# Mutating an antibody Fv against a helix-turn-helix regulator

The target was a helix-turn-helix transcriptional regulator from Bacteroidota.

Target sequence: MNDKAYTKWEEMSDKSLLDTIGDFIQSHRLTQNKTQNQVAKDAGISRSTLSLLERGEKVRIDSLIQVLRVLHLLYIMDVFKIQQEISPIEYAKIKKKQRKQASHPKSKNNKKTDVEW

Starting Fv, with the heavy and light chains each numbered sequentially: VH: DVQLQESGPSLVKPSQTLSLTCSVTGDSITIGLVSWIRKFPGNRLEYMGYVTLLGVTGYNPSLKSRISITRDTSKNQYYLDLNSVTTEDTATYYCANTPRGYWGQGTLVTVSA VL: DIVLTQSPATLSVTPGNSVSLSCRASQSVGTSLHWYQQKSHESPRLLIKAASTLESGIPSRFSGSGSGTDFTLSINSVETEDFGMYFCQQDDGDIYTFGGGTKLEIK

Structure prediction before any mutation:
Amino acid sequence: MNDKAYTKWEEMSDKSLLDTIGDFIQSHRLTQNKTQNQVAKDAGISRSTLSLLERGEKVRIDSLIQVLRVLHLLYIMDVFKIQQEISPIEYAKIKKKQRKQASHPKSKNNKKTDVEW
Amino acid sequence: DVQLQESGPSLVKPSQTLSLTCSVTGDSITIGLVSWIRKFPGNRLEYMGYVTLLGVTGYNPSLKSRISITRDTSKNQYYLDLNSVTTEDTATYYCANTPRGYWGQGTLVTVSA
Amino acid sequence: DIVLTQSPATLSVTPGNSVSLSCRASQSVGTSLHWYQQKSHESPRLLIKAASTLESGIPSRFSGSGSGTDFTLSINSVETEDFGMYFCQQDDGDIYTFGGGTKLEIK
Repeated sequence: MNDKAYTKWEEMSDKSLLDTIGDFIQSHRLTQNKTQNQVAKDAGISRSTLSLLERGEKVRIDSLIQVLRVLHLLYIMDVFKIQQEISPIEYAKIKKKQRKQASHPKSKNNKKTDVEW
Repeated sequence: DVQLQESGPSLVKPSQTLSLTCSVTGDSITIGLVSWIRKFPGNRLEYMGYVTLLGVTGYNPSLKSRISITRDTSKNQYYLDLNSVTTEDTATYYCANTPRGYWGQGTLVTVSA
Repeated sequence: DIVLTQSPATLSVTPGNSVSLSCRASQSVGTSLHWYQQKSHESPRLLIKAASTLESGIPSRFSGSGSGTDFTLSINSVETEDFGMYFCQQDDGDIYTFGGGTKLEIK
């Protein structure tokens, strides 16, 4: 079942998945001792939008993001990061290129502090 | 589908603690909040309190000194304890997830000597 | 606490006619007001959520309106299976509350 936790999500309807998101939002709001009115005001959305979100109804994705921001839940965005595996050789090349670009302040890409794209 | 089922004693003596269990079965991953609600004779509903998946509770102020709502996530069970009951606590007790409209069938608890 | 006052307490209607049930909140709840039906020997059934959104599986003759403090449940062309108790419930405040209910009965 652990290898199949991903499969469980795929078997759920869109409404059930929205319910899961709504439950998450509501549970965290209540944990922070905040009312729907307080969160909706701070997120810049209507009370009805927040009420519908928590009940698993359709809302705009930017409304969801603003609620996540108000509730300090944006750390879930970590799952949306796309990670590239970089071979040791490729990593060395990128670091070497970054040191050369760091000596030239005209670089258009501010990647000289990190691995070059 | 999610199903909720209340269980516990149907008769409790005054001054004792009323203890009820709500068992949740089905797709429990979608249930985020369990509430306890009671219906008095005369059809008045009273929201007693809730517990979240994170373990945070909210209680009706009229019950706050007597009520405890807890959970055991490993068993998908939720518990109501109401201390120092009187005959005025005679009611049908429901566990529910009110946002999703899931309710148990209810259990009648009579408080009498 | 947010007090919900429902009126009338009892409403008698001939099947086929339409009715409106009132719920008034003691302070604004925005649209965080919900309507339930409860028939004898049954658990409450969610009808309307967020003041006006019809719950899946509920007949379209039911509708809700209002915001803030004044809310209405309307039943167009009442059917015999609609008789029973109707409750409003708010979940805007720190604690959730129910109204006292309206009994819908056959005239």

All structures and outcomes here were computed, and none was tested experimentally.

## Round 1: heavy P99K + light T31D

This pair was predicted to stabilize the complex and became the template, the design on which further mutations were made. In CDR-H3, heavy P99 had hydrogen-bonded through its backbone to target R55. Lysine lost that bond but still rested against R55 and added a salt bridge to target E54. In CDR-L1, light T31D traded packing and a hydrogen bond at target S48 for a salt bridge to target R47.

Elsewhere, light S32 switched its hydrogen bond from target Q36 to R47, and light D94 paired with target R29. Better charge matching probably helped, though neither mutation could be credited alone.

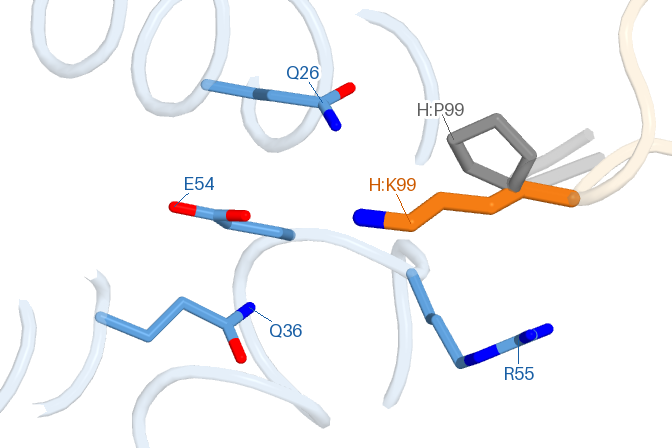
Heavy P99K beside target Q26, Q36, E54 and R55, with the old side chain gray, the new one orange and target residues blue. Throughout, dashed lines are the polar contacts of just the one model drawn; the text goes by what most predictions agree on, which may be fewer bonds.

## Round 2: heavy L53S

Serine came out ahead in the prediction and was kept. The CDR-H2 leucine had only grazed target D23 and S27, and serine grazed just S27, while heavy I29 lost its packing against target T7. These contacts did not explain the gain, although a small polar residue may suit a spot where leucine found little to pack against.

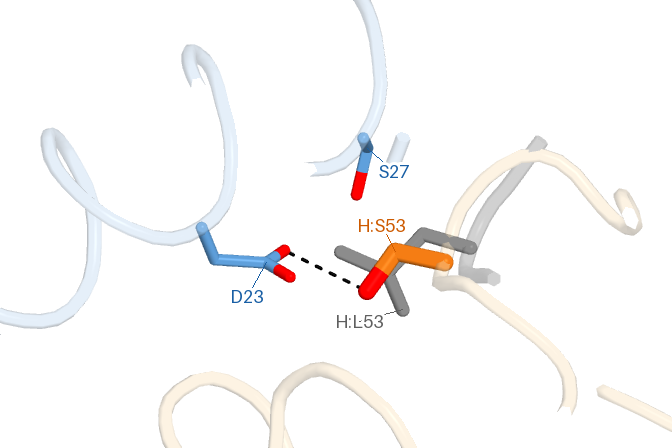
Heavy L53S with target D23 and S27.

## Round 3: heavy L33K

This mutation was computed to be unfavorable and was dropped. In CDR-H1, leucine had brushed target D23, Q26 and L30. Lysine settled against Q26, but heavy I29 lost its packing with target W9. Placing a charge at the interface without a salt-bridge partner may have cost more than the new contact returned.

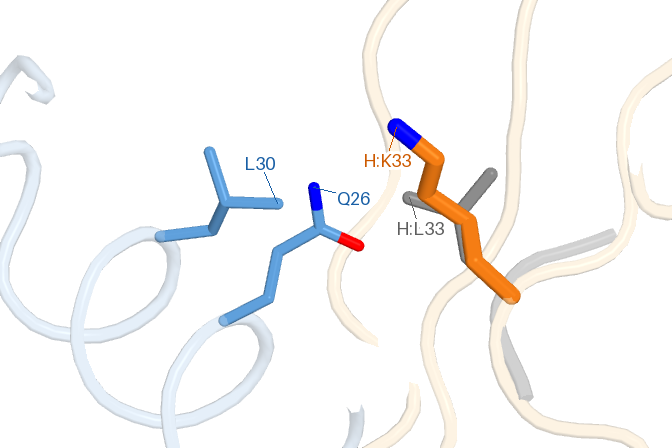
Heavy L33K with target Q26 and L30.

## Round 4: heavy S28N + heavy Y50R

Together these were expected to reduce affinity, so the template stood. Heavy S28 had lacked a lasting partner, whereas asparagine hydrogen-bonded to the backbone of target Y6. Heavy R50 lay against target L30, as the tyrosine had. However, light D94 lost its contacts with target R29 and L30, and heavy I29 came away from target W9. Arginine may have disturbed the area around that hydrophobic leucine, but it was not tested alone.

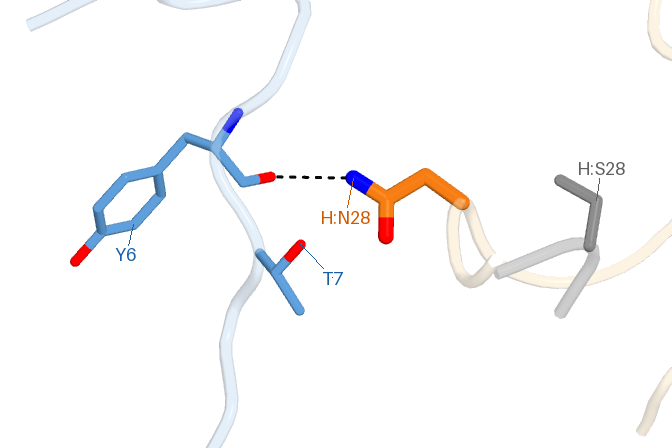
Heavy S28N with target Y6 and T7, the old binder overlaid on the new pose.

## Round 5: light S32A

The prediction was essentially unchanged, and serine stayed. Removing this CDR-L1 hydroxyl reduced a hydrogen bond with target R47 to a glancing contact, while the backbone of heavy K99 gained a bond to target R55. The serine's bond was either worth little or compensated for.

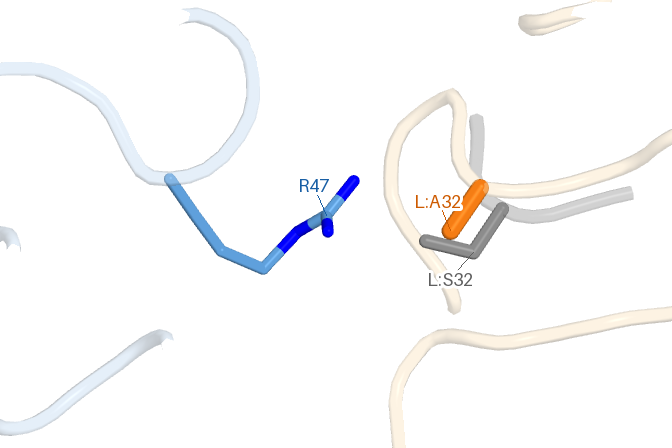
Light S32A with target R47.

## Round 6: light G30E

Glutamate was expected to enhance affinity and joined the template. Glycine had made no consistent contact, but the new CDR-L1 residue formed a salt bridge with target R47 and a hydrogen bond to the backbone of target S48. Hydrogen bonds also appeared between light S32 and target S51, and between the heavy L33 backbone and target D23.

This single mutation suggested that an acid reaching toward target R47 was useful, even though heavy I29 left target W9 and light K49 approached the similarly charged target K15.

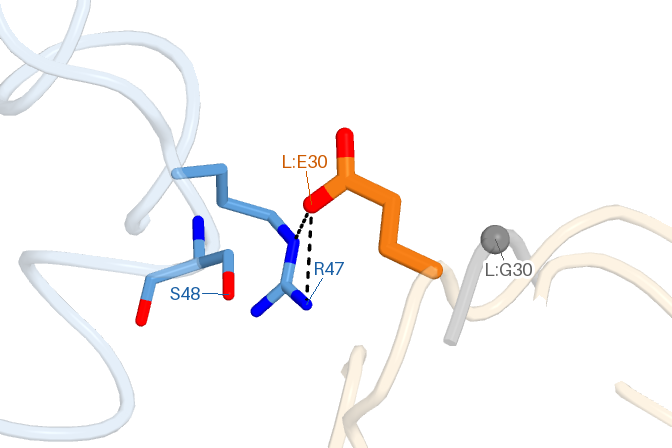
Light G30E with target R47 and S48.

## Round 7: heavy V56T + light D92Y

The combination was computed to be favorable, and both mutations were carried forward. Threonine resembles valine in shape, and at heavy position 56 it preserved the packing against target T31 while adding a hydrogen bond to it. In CDR-L3, light D92Y gave up a salt bridge to target R47 but still lay against that arginine and hydrogen-bonded to target N37.

Light D31 regained a salt bridge to R47, perhaps covering for the missing acid, while light V29 and E30 lost backbone-mediated bonds to target R47 and S48, respectively. Either mutation, or both, could have supplied the gain.

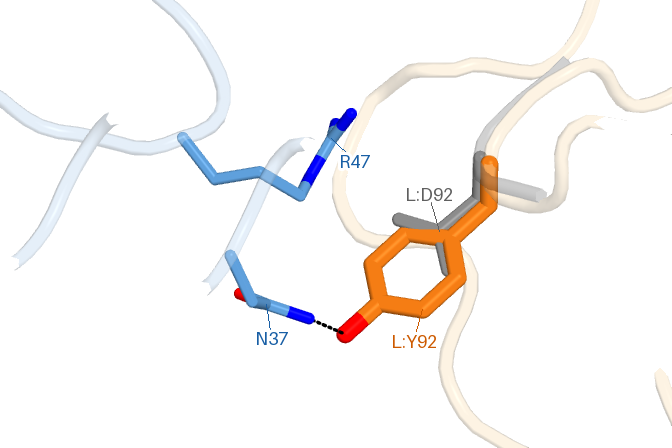
Light D92Y with target N37 and R47.

## Round 8: light S32A + light E55D

Predicted affinity stayed about level, and neither mutation was kept. Alanine removed the serine's hydrogen bonds to target R47 and S51. Neither acid at light position 55, in CDR-L2, engaged the target steadily, and light K49 lost its packing against target E57. As in round 5, the serine hydroxyl appeared dispensable.

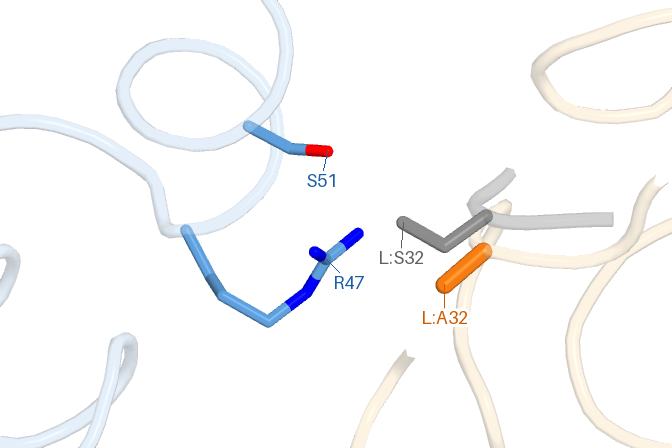
Light S32A with target R47 and S51.

## Round 9: heavy I29M + light V29I

This pair came out even with the template in the prediction and was set aside. Heavy I29 had only skimmed target T7, whereas methionine packed against target K8 and W9. Light position 29 remained at the fringe of target R47, and light S32 lost its bond to target S51. The added packing brought no evident net benefit.

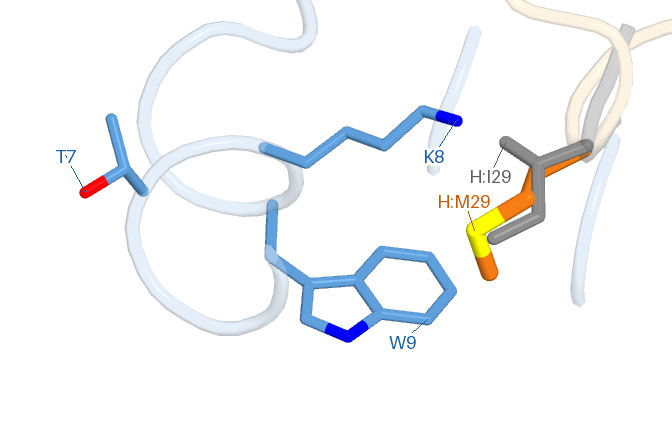
Heavy I29M with target T7, K8 and W9.

## Round 10: heavy R100T + light H34E

The computed effect was neutral, leaving the template as it was. Heavy R100T retained packing against target D19 but surrendered the salt bridge to target D23. Light H34E replaced a hydrogen bond and packing at target R55 with a salt bridge. A loss and a gain may have cancelled, or both changes may have mattered little.

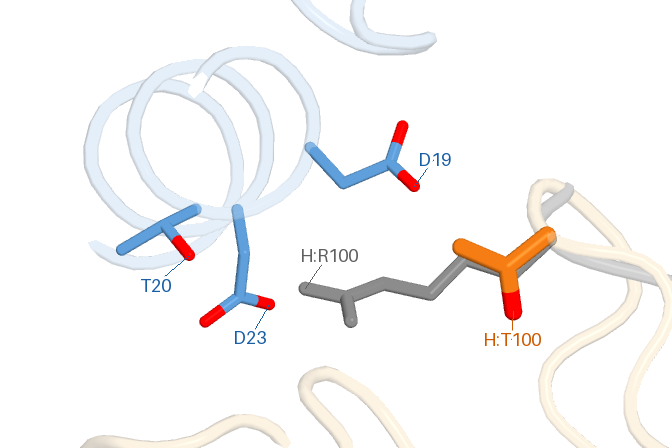
Heavy R100T with target D19, T20 and D23.

## Round 11: heavy I29M

Alone, methionine made no appreciable difference to predicted stability and was not adopted. Isoleucine's faint contact with target T7 disappeared, and the packing seen in round 9 did not return. This suggested that contacts with the target's N-terminal segment were unreliable.

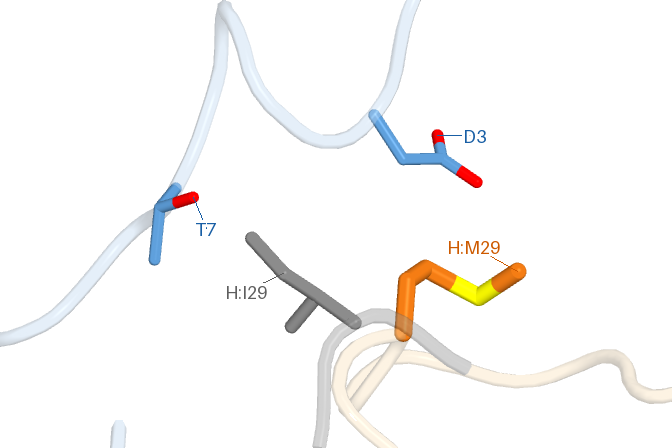
Heavy I29M with target D3 and T7.

## Round 12: light D31T

Restoring the original threonine was predicted to be neutral, so aspartate remained. The salt bridge to target R47 and hydrogen bond to target S48 gave way to a slight touch on S48. Meanwhile, heavy K99 gained bonds to target D23 and the E54 backbone, and heavy I29 met target W9 again. Those gains, or the neighboring light E30, may have made the aspartate unnecessary by this stage.

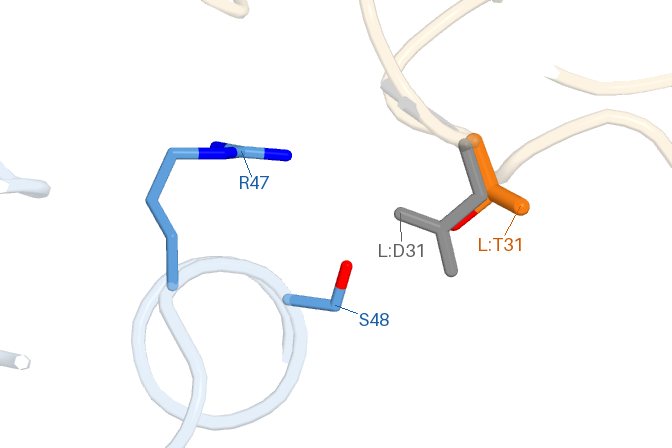
Light D31T with target R47 and S48.

## Round 13: light H34K + light D94R

These mutations were predicted to destabilize the complex and were discarded. Light H34 had hydrogen-bonded to and rested against target R55, but lysine found no stable partner. Light D94R exchanged a salt bridge with target R29 and packing against target L30 for a hydrogen bond to target N33. Light D31 and S32 also lost bonds to target S48 and S51.

Both mutations put positive charge at positions that had faced arginines, making repulsion a plausible cause, although their shares could not be separated.

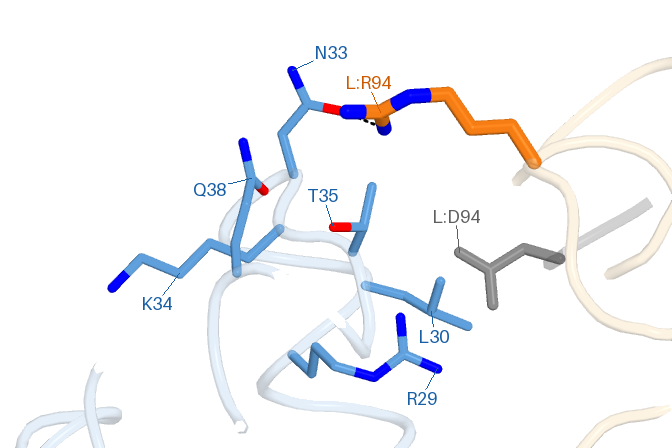
Light D94R with target R29, L30, N33 and nearby residues.

## Round 14: light D91S

Expected affinity hardly moved, and the template kept its aspartate. The CDR-L3 salt bridge to target R55 was replaced by marginal contacts with target Q36, R47, S51 and R55. Heavy K99 gained a hydrogen bond to the backbone of target E54, which may have compensated. Salt bridges can also be worth little overall, because charges must shed water to form them.

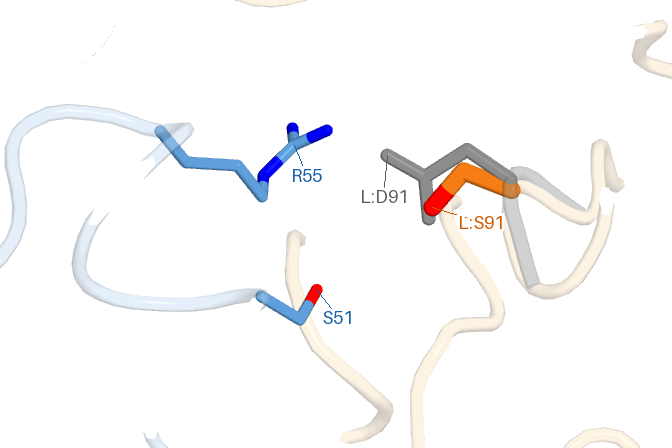
Light D91S with target S51 and R55.

## Round 15: heavy S53G

Glycine came out neither ahead nor behind in the prediction, and serine was retained. Each only grazed target S27, while heavy K99 picked up bonds to target D23 and the E54 backbone. Read alongside round 2, this suggested that removing leucine had mattered more than adding a hydroxyl.

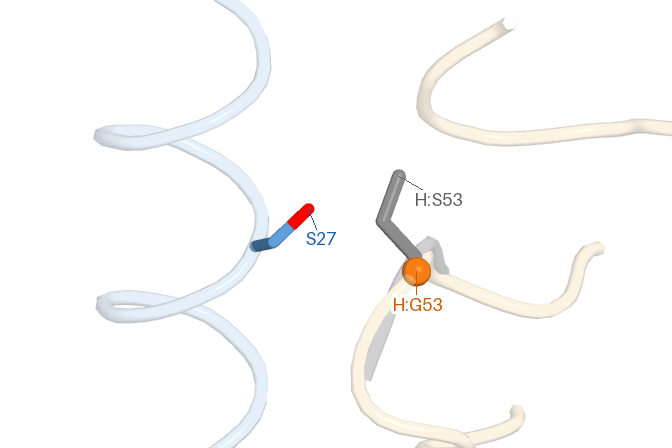
Heavy S53G with target S27.

## The final template and what the target wants

The best design was the template from round 7, carrying heavy L53S + V56T + P99K and light G30E + T31D + D92Y. It came out far ahead of the start in the prediction, with a confidently modelled interface.

Final sequence: VH: DVQLQESGPSLVKPSQTLSLTCSVTGDSITIGLVSWIRKFPGNRLEYMGYVTSLGTTGYNPSLKSRISITRDTSKNQYYLDLNSVTTEDTATYYCANTKRGYWGQGTLVTVSA VL: DIVLTQSPATLSVTPGNSVSLSCRASQSVEDSLHWYQQKSHESPRLLIKAASTLESGIPSRFSGSGSGTDFTLSINSVETEDFGMYFCQQDYGDIYTFGGGTKLEIK

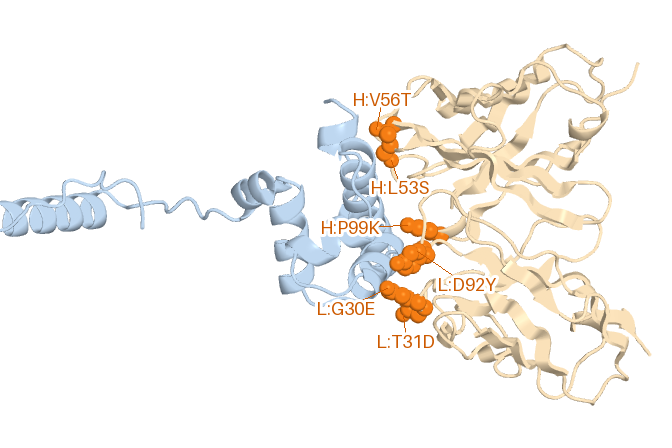
The final complex, with the target pale blue, the binder pale orange and side chains that differ from the start as orange spheres.

The predictions favored an acidic, polar light chain facing the target's arginines. Light E30 and D31 paired with target R47, with the clearest evidence for E30, while aromatic light Y92 lay against R47 and reached target N37. Light D94 met target R29, and light H34 and D91 met target R55. Basic residues served elsewhere: heavy R100 paired with target D23 and light K49 with target E57, while heavy K99 packed against target Q26 and R55.

In CDR-H2, the favored design used uncharged heavy Y50, T52, L54 and T56 to cover target S27, H28, L30 and T31, with a small residue at heavy position 53.

The predictions argued against lysine at heavy position 33, the heavy S28N + Y50R pair, and positive charges placed together at light positions 34 and 94. They did not reward extra packing near the target's N-terminus, and they tolerated losing the bonds of light D31, S32 or D91 individually. Overall, they favored matching the target's local charges over preserving every contact.